# Stepwise mutation of a minibinder against a UPF0225 protein

The starting design is a 93-residue minibinder against UPF0225 protein SAMN05660964_00975 from Thiotrichales, or possibly one domain of it. All structures and outcomes here are model predictions, with no experiment behind them.

Target: MSHCPCGSAQTYNQCCRMYHDGKTAPTAEALMRSRYSAYVLRNGAYLHRSWHSSTRPNKKSLLQLPSTDWLGLEIVRTEQGGEQDTQGIVEFIARYREGEQVGELHETSRFVKEGGKWFYVDGLAPP

Starting design: SHNPNGIPMNLEELKELFEDTAERAQKKYSDIVKSIRAEVEKKDGRFFVSLEMDKYMANGRLNYVPVRYEIAPTATDADAERTVESAIAAPFF

Computed backbone of the complex, before any changes:
């Protein structure tokens, strides 16, 4: 894999693979990118362990993800979520092909840091 | 049935098609989605549907999920069902 699925300029091995392999993501944005890459690669175990327990789906459903033709990720903005923060917001657009259509998922996702690790919590409605 | 034969529809007809399709899908998938709202617009001669959903998280909390697609004015009822079902299947990040 020559480039990371998350759209960074790095290879998968130099970007999201290290988080999938157990390294702690240092920021909410890094976790978000690694979760996008996990969806591309259908890595349900990573999605489960990076999901906050308060909102986490059953592990079985994450191990049975459908094959989705992901087209790319765009990070629109972040609010907090840095290495010294305990909360973070990441607004993004993820695009995918569905038959002859292109779907556009535009979310503002909330992240929290607990026990030194970032977790995805939920998506926020627009203000 | 709104457009079984795929005849070109105007904006109001497309709105009715997608609104009714979203309503049926909400009832069918009520254990996954609390609400689905379809909004159809025309921009530069092209038609788009935005599907705004409140989906259940594992603890019963709601997650807001908006998805947008370009649609053909000839969309059939089956096309609309496929579009709305695809939106319901969209993952959380």
């Amino acid at each position: 894999m020559s480039h990371c699925p998350c759209g960074s300029a790095q290879t998968y091995n130099q970007c999201c693979r290290m988080y999938h392999d157990g390294k702690t993501a240092p920021t909410a944005e890094a976790l978000m990118r690694s979760r996008y890459s996990a969806y591309v690669l259908r890595n349900g175990a990573y999605l489960h362990r990076s999901w906050h327990s308060s909102t986490r789906p059953n592990k079985k459903s994450l191990l049975q993800l459908p094959s989705t033709d992901w087209l790319g990720l765009e990070i629109v903005r972040t609010e907090q979520g840095g290495e010294q923060d305990t909360q973070g917001i990441v607004e993004f657009i993820a695009r995918y092909r569905e038959g002859e259509q292109v779907g556009e998922l535009h979310e503002t996702s909330r992240f929290v840091k607990e026990g030194g690790k970032w977790f995805y919590v939920d998506g926020l409605a627009p203000p | 049935s709104h457009n079984p034969n795929g005849i070109p529809m105007n904006l109001e007809e497309l709105k009715e098609l997608f609104e009714d399709t979203a309503e049926r899908a909400q009832k069918k998938y009520s254990d996954i989605v609390k609400s689905i709202r379809a909004e159809v617009e025309k921009k530069d001669g092209r038609f788009f549907v935005s599907l705004e959903m409140d989906k259940y998280m594992a603890n019963g909390r709601l997650n807001y999920v908006p998805v947008r697609y370009e649609i053909a004015p000839t969309a059939t009822d089956a096309d609309a069902e496929r579009t709305v079902e695809s939106a319901i299947a969209a993952p959380f990040f």

The binder's third strand runs along target residues 101–104 and reaches target residues 120–126. Its second strand meets target Trp51 and Thr55, its second helix touches target Glu98 and Gln101, and its tail rests among the target's aromatic side chains. Each step mutates the reference, the best design so far. Mutated residues are always the binder's.

## 1. N63S

Asn63 hydrogen-bonds to target Tyr120 and the Gly123 backbone, and lies against Asp122. With serine, predicted affinity increases sharply, and this becomes the reference.

Ser63 keeps only the Gly123 bond. Binder Tyr64 now pairs backbones with target Gly123, while binder Met57 and Ala58 reach target Tyr120 and Thr55, respectively. The smaller side chain probably lets the strands settle closer.

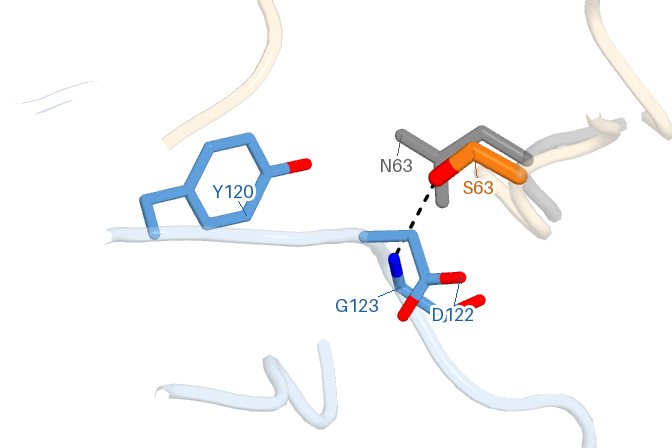
N63S near target Tyr120, Asp122 and Gly123, with the old side chain gray, the new one orange and target residues blue. Here and below, any dashes link polar atoms that lie close in one sampled model; the text goes by what most predictions agree on, which may be fewer bonds.

## 2. F93E

Phe93 sits among target Met32, Tyr36, Tyr39, Trp70, Phe92, Ala94 and Leu105, its backbone bonded to Arg35. The mutation is predicted to destabilize the complex.

Glu93 touches only target Trp51, and binder Phe92 takes over part of the vacated pocket. A carboxylate likely suits this nonpolar site poorly.

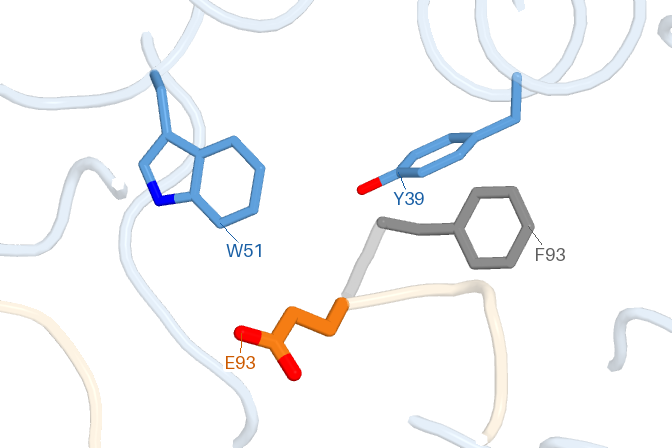
F93E with target Tyr39 and Trp51, the old binder overlaid on the new pose.

## 3. R61P and L62M

Arg61 touches target Thr55 and forms a salt bridge with Asp122, close to the like-charged Arg110. Leu62 grazes target Asp122. Predicted affinity decreases.

Pro61 loses the salt bridge and Met62 adds nothing. Proline, lacking a backbone NH, may distort the strand, though neither mutation is tested alone.

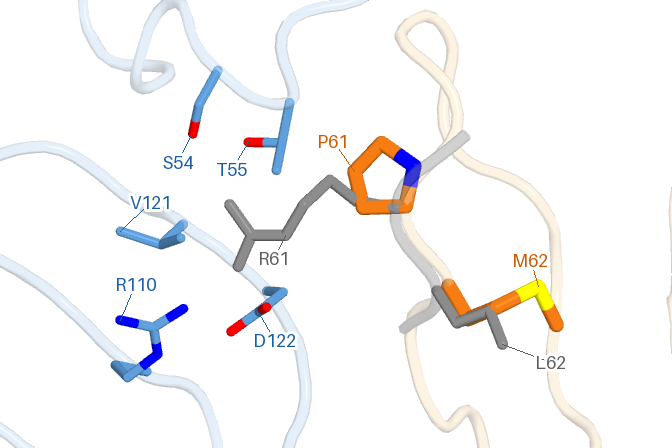
R61P and L62M near target Thr55, Arg110 and Asp122.

## 4. S63H

Ser63 bonds to the backbone of target Gly123. Histidine here is predicted to destabilize the complex greatly.

His63 hydrogen-bonds to target Glu107 and Tyr120, but binder Met57 and Ala58 lose contacts. The ring probably props the surfaces apart.

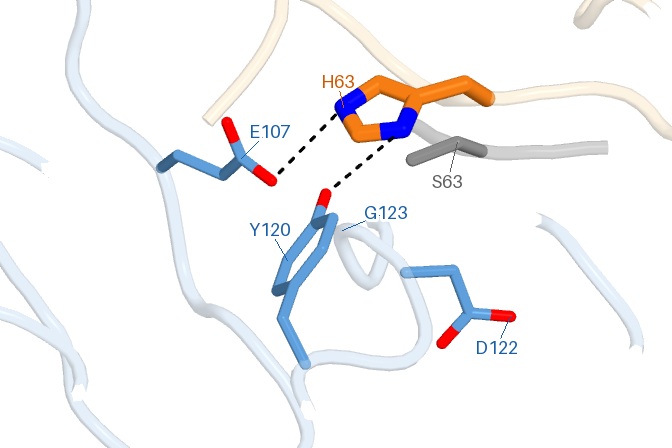
S63H among target Glu107, Tyr120, Asp122 and Gly123.

## 5. A58T and F93N

Ala58 rests on target Thr55, and Phe93 fills the aromatic pocket. Together, the mutations decrease predicted affinity steeply.

Thr58 bonds to the target Arg56 backbone, while Asn93 leaves the pocket, its backbone bonding to target Tyr120. Lost nonpolar burial is a plausible cause, but Thr58 may contribute.

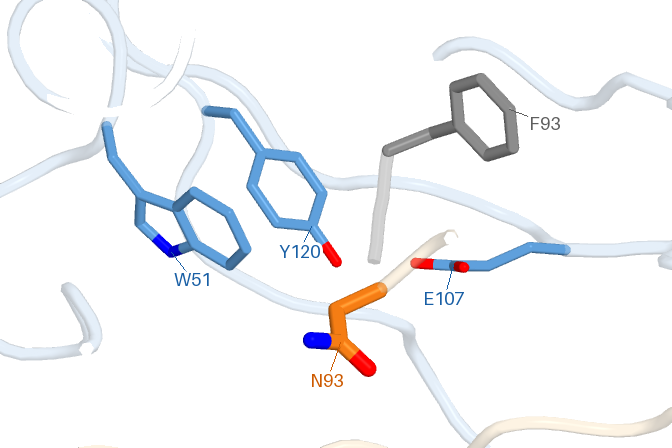
F93N with target Trp51, Glu107 and Tyr120, the old binder overlaid on the new pose.

## 6. Y69F

Tyr69 hydrogen-bonds to target Tyr96 and lies against it and Gln101, Val102 and Gly103. Removing the hydroxyl is predicted to stabilize the complex, and Y69F joins the reference.

Phe69 keeps the last three contacts. Target Tyr96 now meets binder Val67 and hydrogen-bonds to binder Ser86, an arrangement that may suit it better.

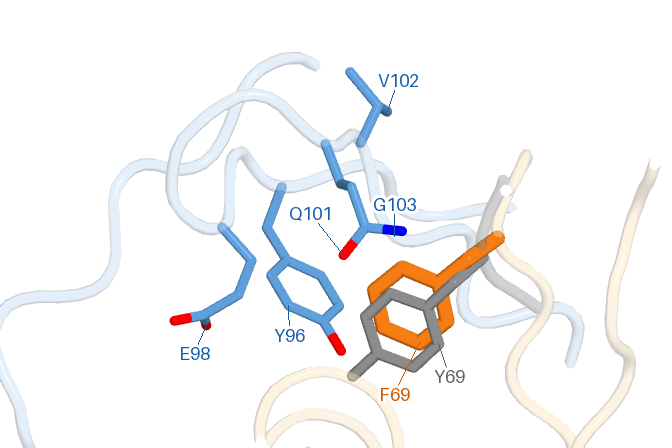
Y69F beside target Tyr96, Gln101, Val102 and Gly103.

## 7. R68Y

Arg68 pairs backbones with target Glu104. Predicted affinity is essentially unchanged, so arginine stays.

Tyr68 keeps the pairing and adds contact with target His106. The position seems to work mainly through its backbone.

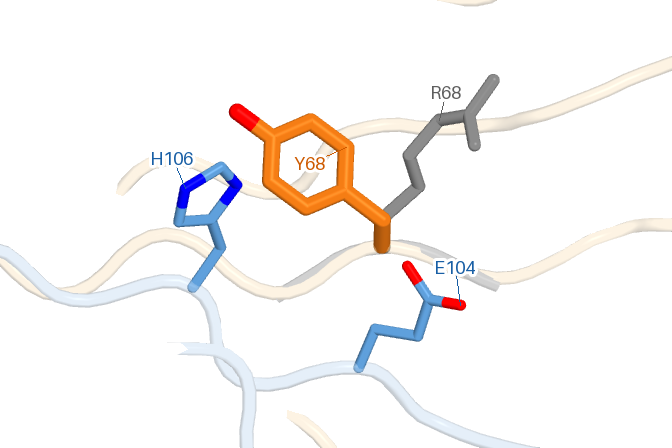
R68Y with target Glu104 and His106.

## 8. L62E and A87K

Leu62 and Ala87 only brush target Asp122 and Tyr96, respectively. The pair is predicted to destabilize the complex severely.

Lys87 gains a salt bridge to target Glu98 and a hydrogen bond to Gln101, yet binder Val67 and Phe69 lose contacts. Lysine may crowd them, and Glu62 may repel target Asp122.

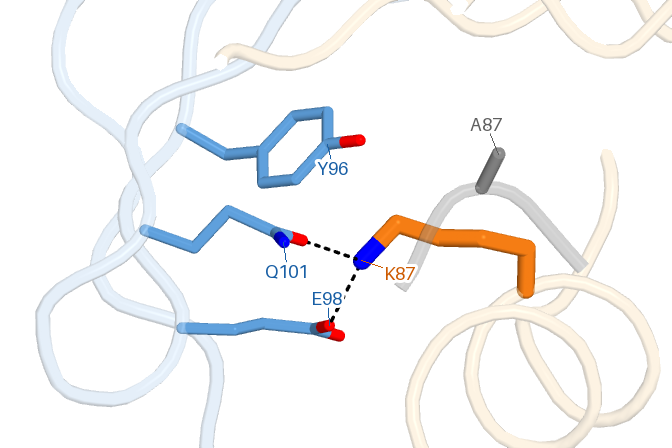
A87K near target Tyr96, Glu98 and Gln101.

## 9. I71T and P91Y

Ile71 skims target Gln101, while Pro91 nestles against target Tyr39 and Trp70. A large decrease in predicted affinity follows.

The binder shifts. Thr71 makes no lasting contact, Tyr91 hardly reaches target Leu105, and binder Met57 leaves target Trp51, Thr55 and Tyr120. Proline may have held the tail in shape, though either mutation could be responsible.

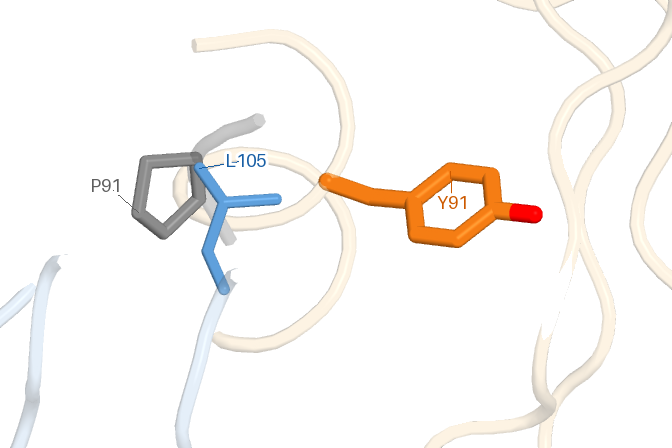
P91Y with target Leu105, the old binder overlaid on the new pose.

## 10. Y64F and F69W

Tyr64 bonds to target Gly123 and covers Leu124 through Pro126, while Phe69 covers target Gln101 through Gly103. Predicted affinity decreases for this combination.

Phe64 preserves its contacts. Trp69 spreads onto target Tyr96 and Glu98, and binder Thr83 and Ser86 lose hydrogen bonds. The larger ring may displace them, but a cost from Y64F cannot be excluded.

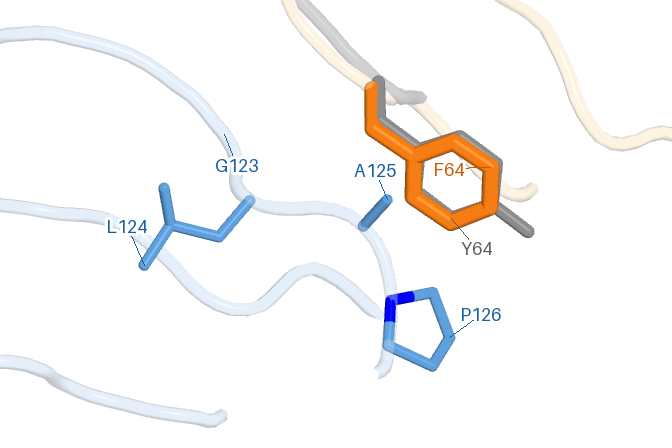
Y64F along target Gly123, Leu124, Ala125 and Pro126.

## 11. V67H

Val67 leans on target Tyr96. Histidine leaves predicted affinity about level and is not kept.

His67 hydrogen-bonds to target Tyr96 and touches Leu105, while binder Ser86 loses its bonds to target Tyr96 and Glu98. Gains and losses appear to cancel.

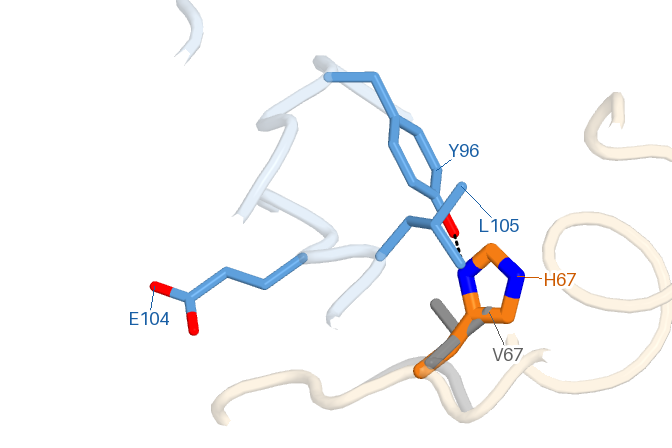
V67H with target Tyr96, Glu104 and Leu105.

## 12. S63D

Ser63 has one partner, the target Gly123 backbone. With aspartate, predicted affinity decreases sharply.

Asp63 keeps that bond and adds one to target Tyr120, but binder Tyr64 loses its backbone pairing. Asparagine, histidine and aspartate all bond to target Tyr120 and all trail serine, suggesting that size matters more than this bond.

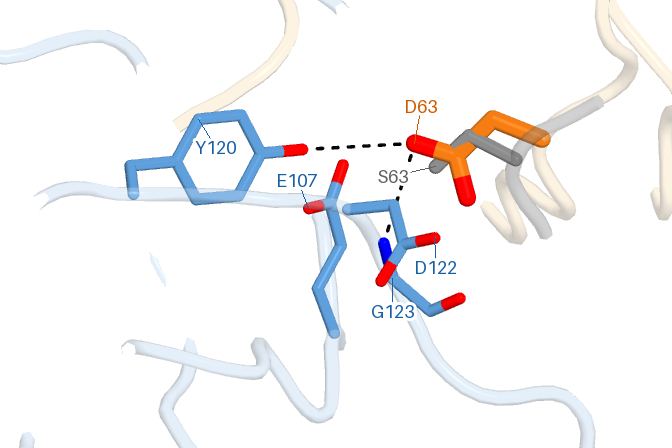
S63D among target Glu107, Tyr120, Asp122 and Gly123.

## 13. A87M

Ala87 lies just within reach of target Tyr96. Methionine is predicted to destabilize the complex.

Met87 gains nothing itself, and target Tyr96 loses binder Val67 and Ser86. Like lysine, the long side chain probably disturbs its neighbors.

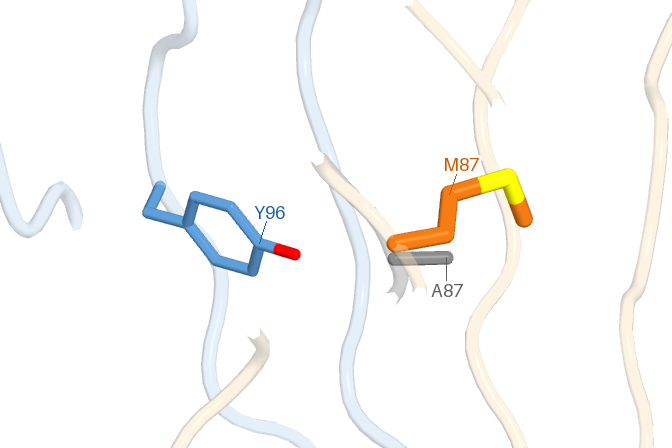
A87M beside target Tyr96.

## 14. R68Q and F93R

Arg68 pairs with the target Glu104 backbone, and Phe93 occupies the aromatic pocket. This step decreases predicted affinity.

Gln68 retains the pairing, whereas Arg93 keeps only target Met32, Tyr39 and Phe92. A charged, incomplete filling of the pocket is the likelier cause, though it is not isolated.

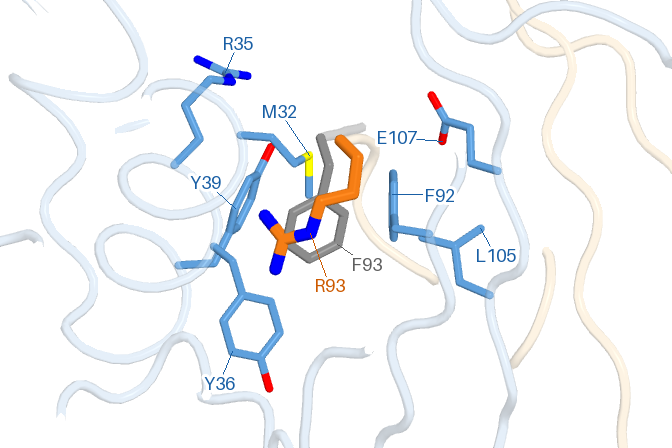
F93R among target Met32, Tyr36, Tyr39 and Phe92.

## 15. M57W and V67Y

Met57 lies against target Trp51, Thr55, Tyr120 and Asp122, and Val67 against target Tyr96. The two aromatics are predicted to destabilize the complex strongly.

Trp57 keeps the same partners and Tyr67 moves to target Leu105, while binder Tyr64 loses its backbone pairing. Bulk at either site may lift the strand away.

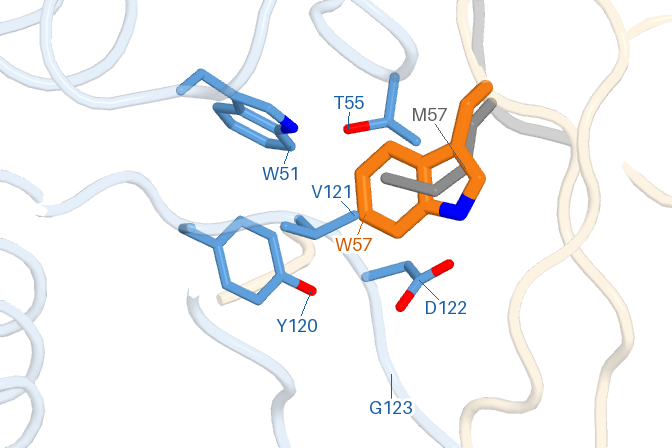
M57W with target Trp51, Thr55, Tyr120 and Asp122.

## 16. R61A

In the current reference, Arg61 touches target Thr55 and sits near the like-charged Arg110. Predicted affinity holds roughly steady, and the reference stands.

Ala61 only grazes target Thr55. Relief of repulsion may offset the lost contact, and the result hints that step 3 suffers from more than losing arginine.

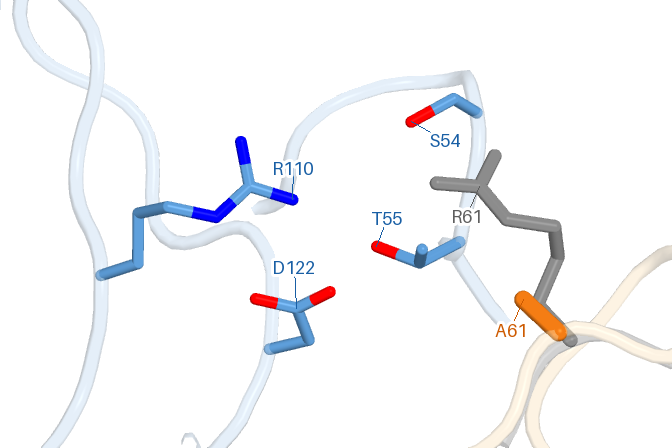
R61A near target Thr55, Arg110 and Asp122.

## 17. F92V

Binder Phe92 contacts target Trp51 and Tyr120, its backbone bonded to Tyr39. Valine makes no appreciable difference to predicted affinity and is not carried forward.

Val92 maintains all three contacts, so a smaller nonpolar group seems sufficient.

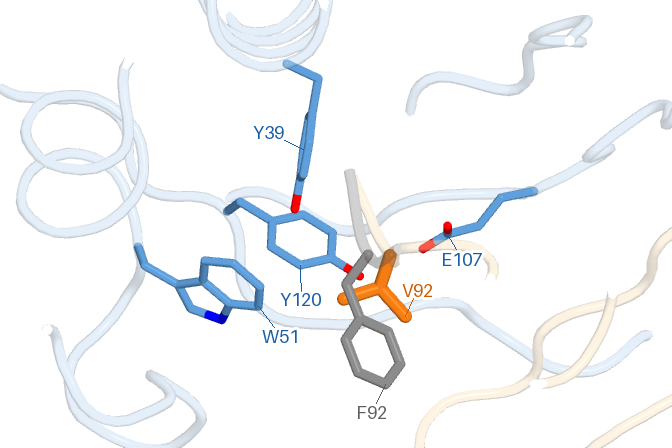
F92V with target Tyr39, Trp51, Glu107 and Tyr120.

## 18. V65Q and P66T

Val65 scarcely reaches target Leu105 and Glu107. Pro66 rests on target His106 and pairs with its backbone. Predicted affinity increases, and both mutations enter the reference.

Gln65 lies against target Leu105 and Glu107, hydrogen-bonding to the latter, and Thr66 keeps the backbone pairing. Binder Val67 and Ala90 also reach target Leu105. Glutamine's length and threonine's preference for strands may both help.

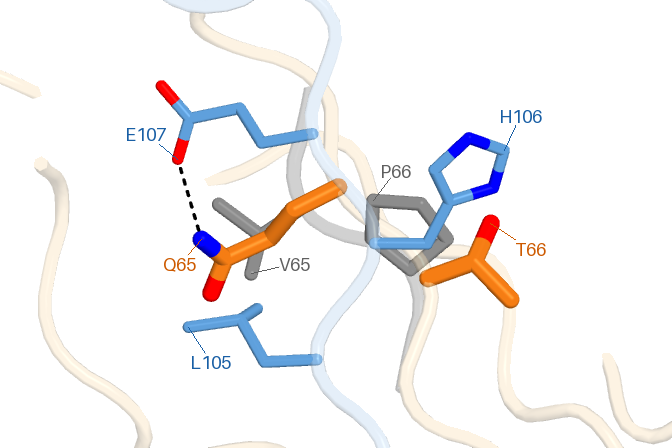
V65Q and P66T along target Leu105, His106 and Glu107.

## 19. Q65W

Gln65 contacts target Leu105 and hydrogen-bonds to Glu107. Tryptophan is predicted to destabilize the complex.

Trp65 touches both residues but loses the bond, and binder Met57, Ala58 and Ala90 each lose a contact. A slender polar side chain apparently fits better.

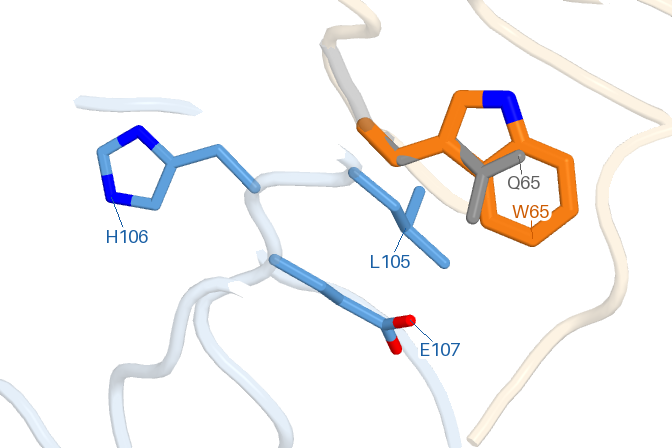
Q65W beside target Leu105, His106 and Glu107.

## What the predictions favor

The best design comes from step 18 and carries N63S, V65Q, P66T and Y69F. Its predicted affinity is far above that of the start, and its interface is modelled with confidence.

Final design: SHNPNGIPMNLEELKELFEDTAERAQKKYSDIVKSIRAEVEKKDGRFFVSLEMDKYMANGRLSYQTVRFEIAPTATDADAERTVESAIAAPFF

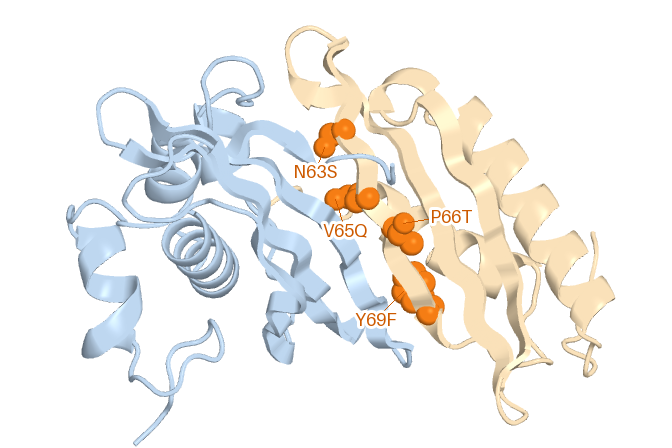
The final complex, target pale blue and binder pale orange, with side chains that differ from the start as orange spheres.

The predictions favor a binder strand that lies close enough to pair backbones with target Glu104, His106 and Gly123. Along it, they prefer a small serine at 63, glutamine at 65 together with threonine at 66, and phenylalanine at 69. In the tail, they favor Phe93 in the target's aromatic pocket. Binder Met57, Ala87 and Pro91 are best left alone, although only Ala87 is tested singly. Binder positions 61, 67, 68 and 92 each tolerate at least one substitute.

The predictions disfavor polar or charged residues at binder position 93, larger side chains at 63 and 87, and tryptophan at 65. On this target, a new hydrogen bond or salt bridge seems to offer little when it costs the close fit of neighboring residues.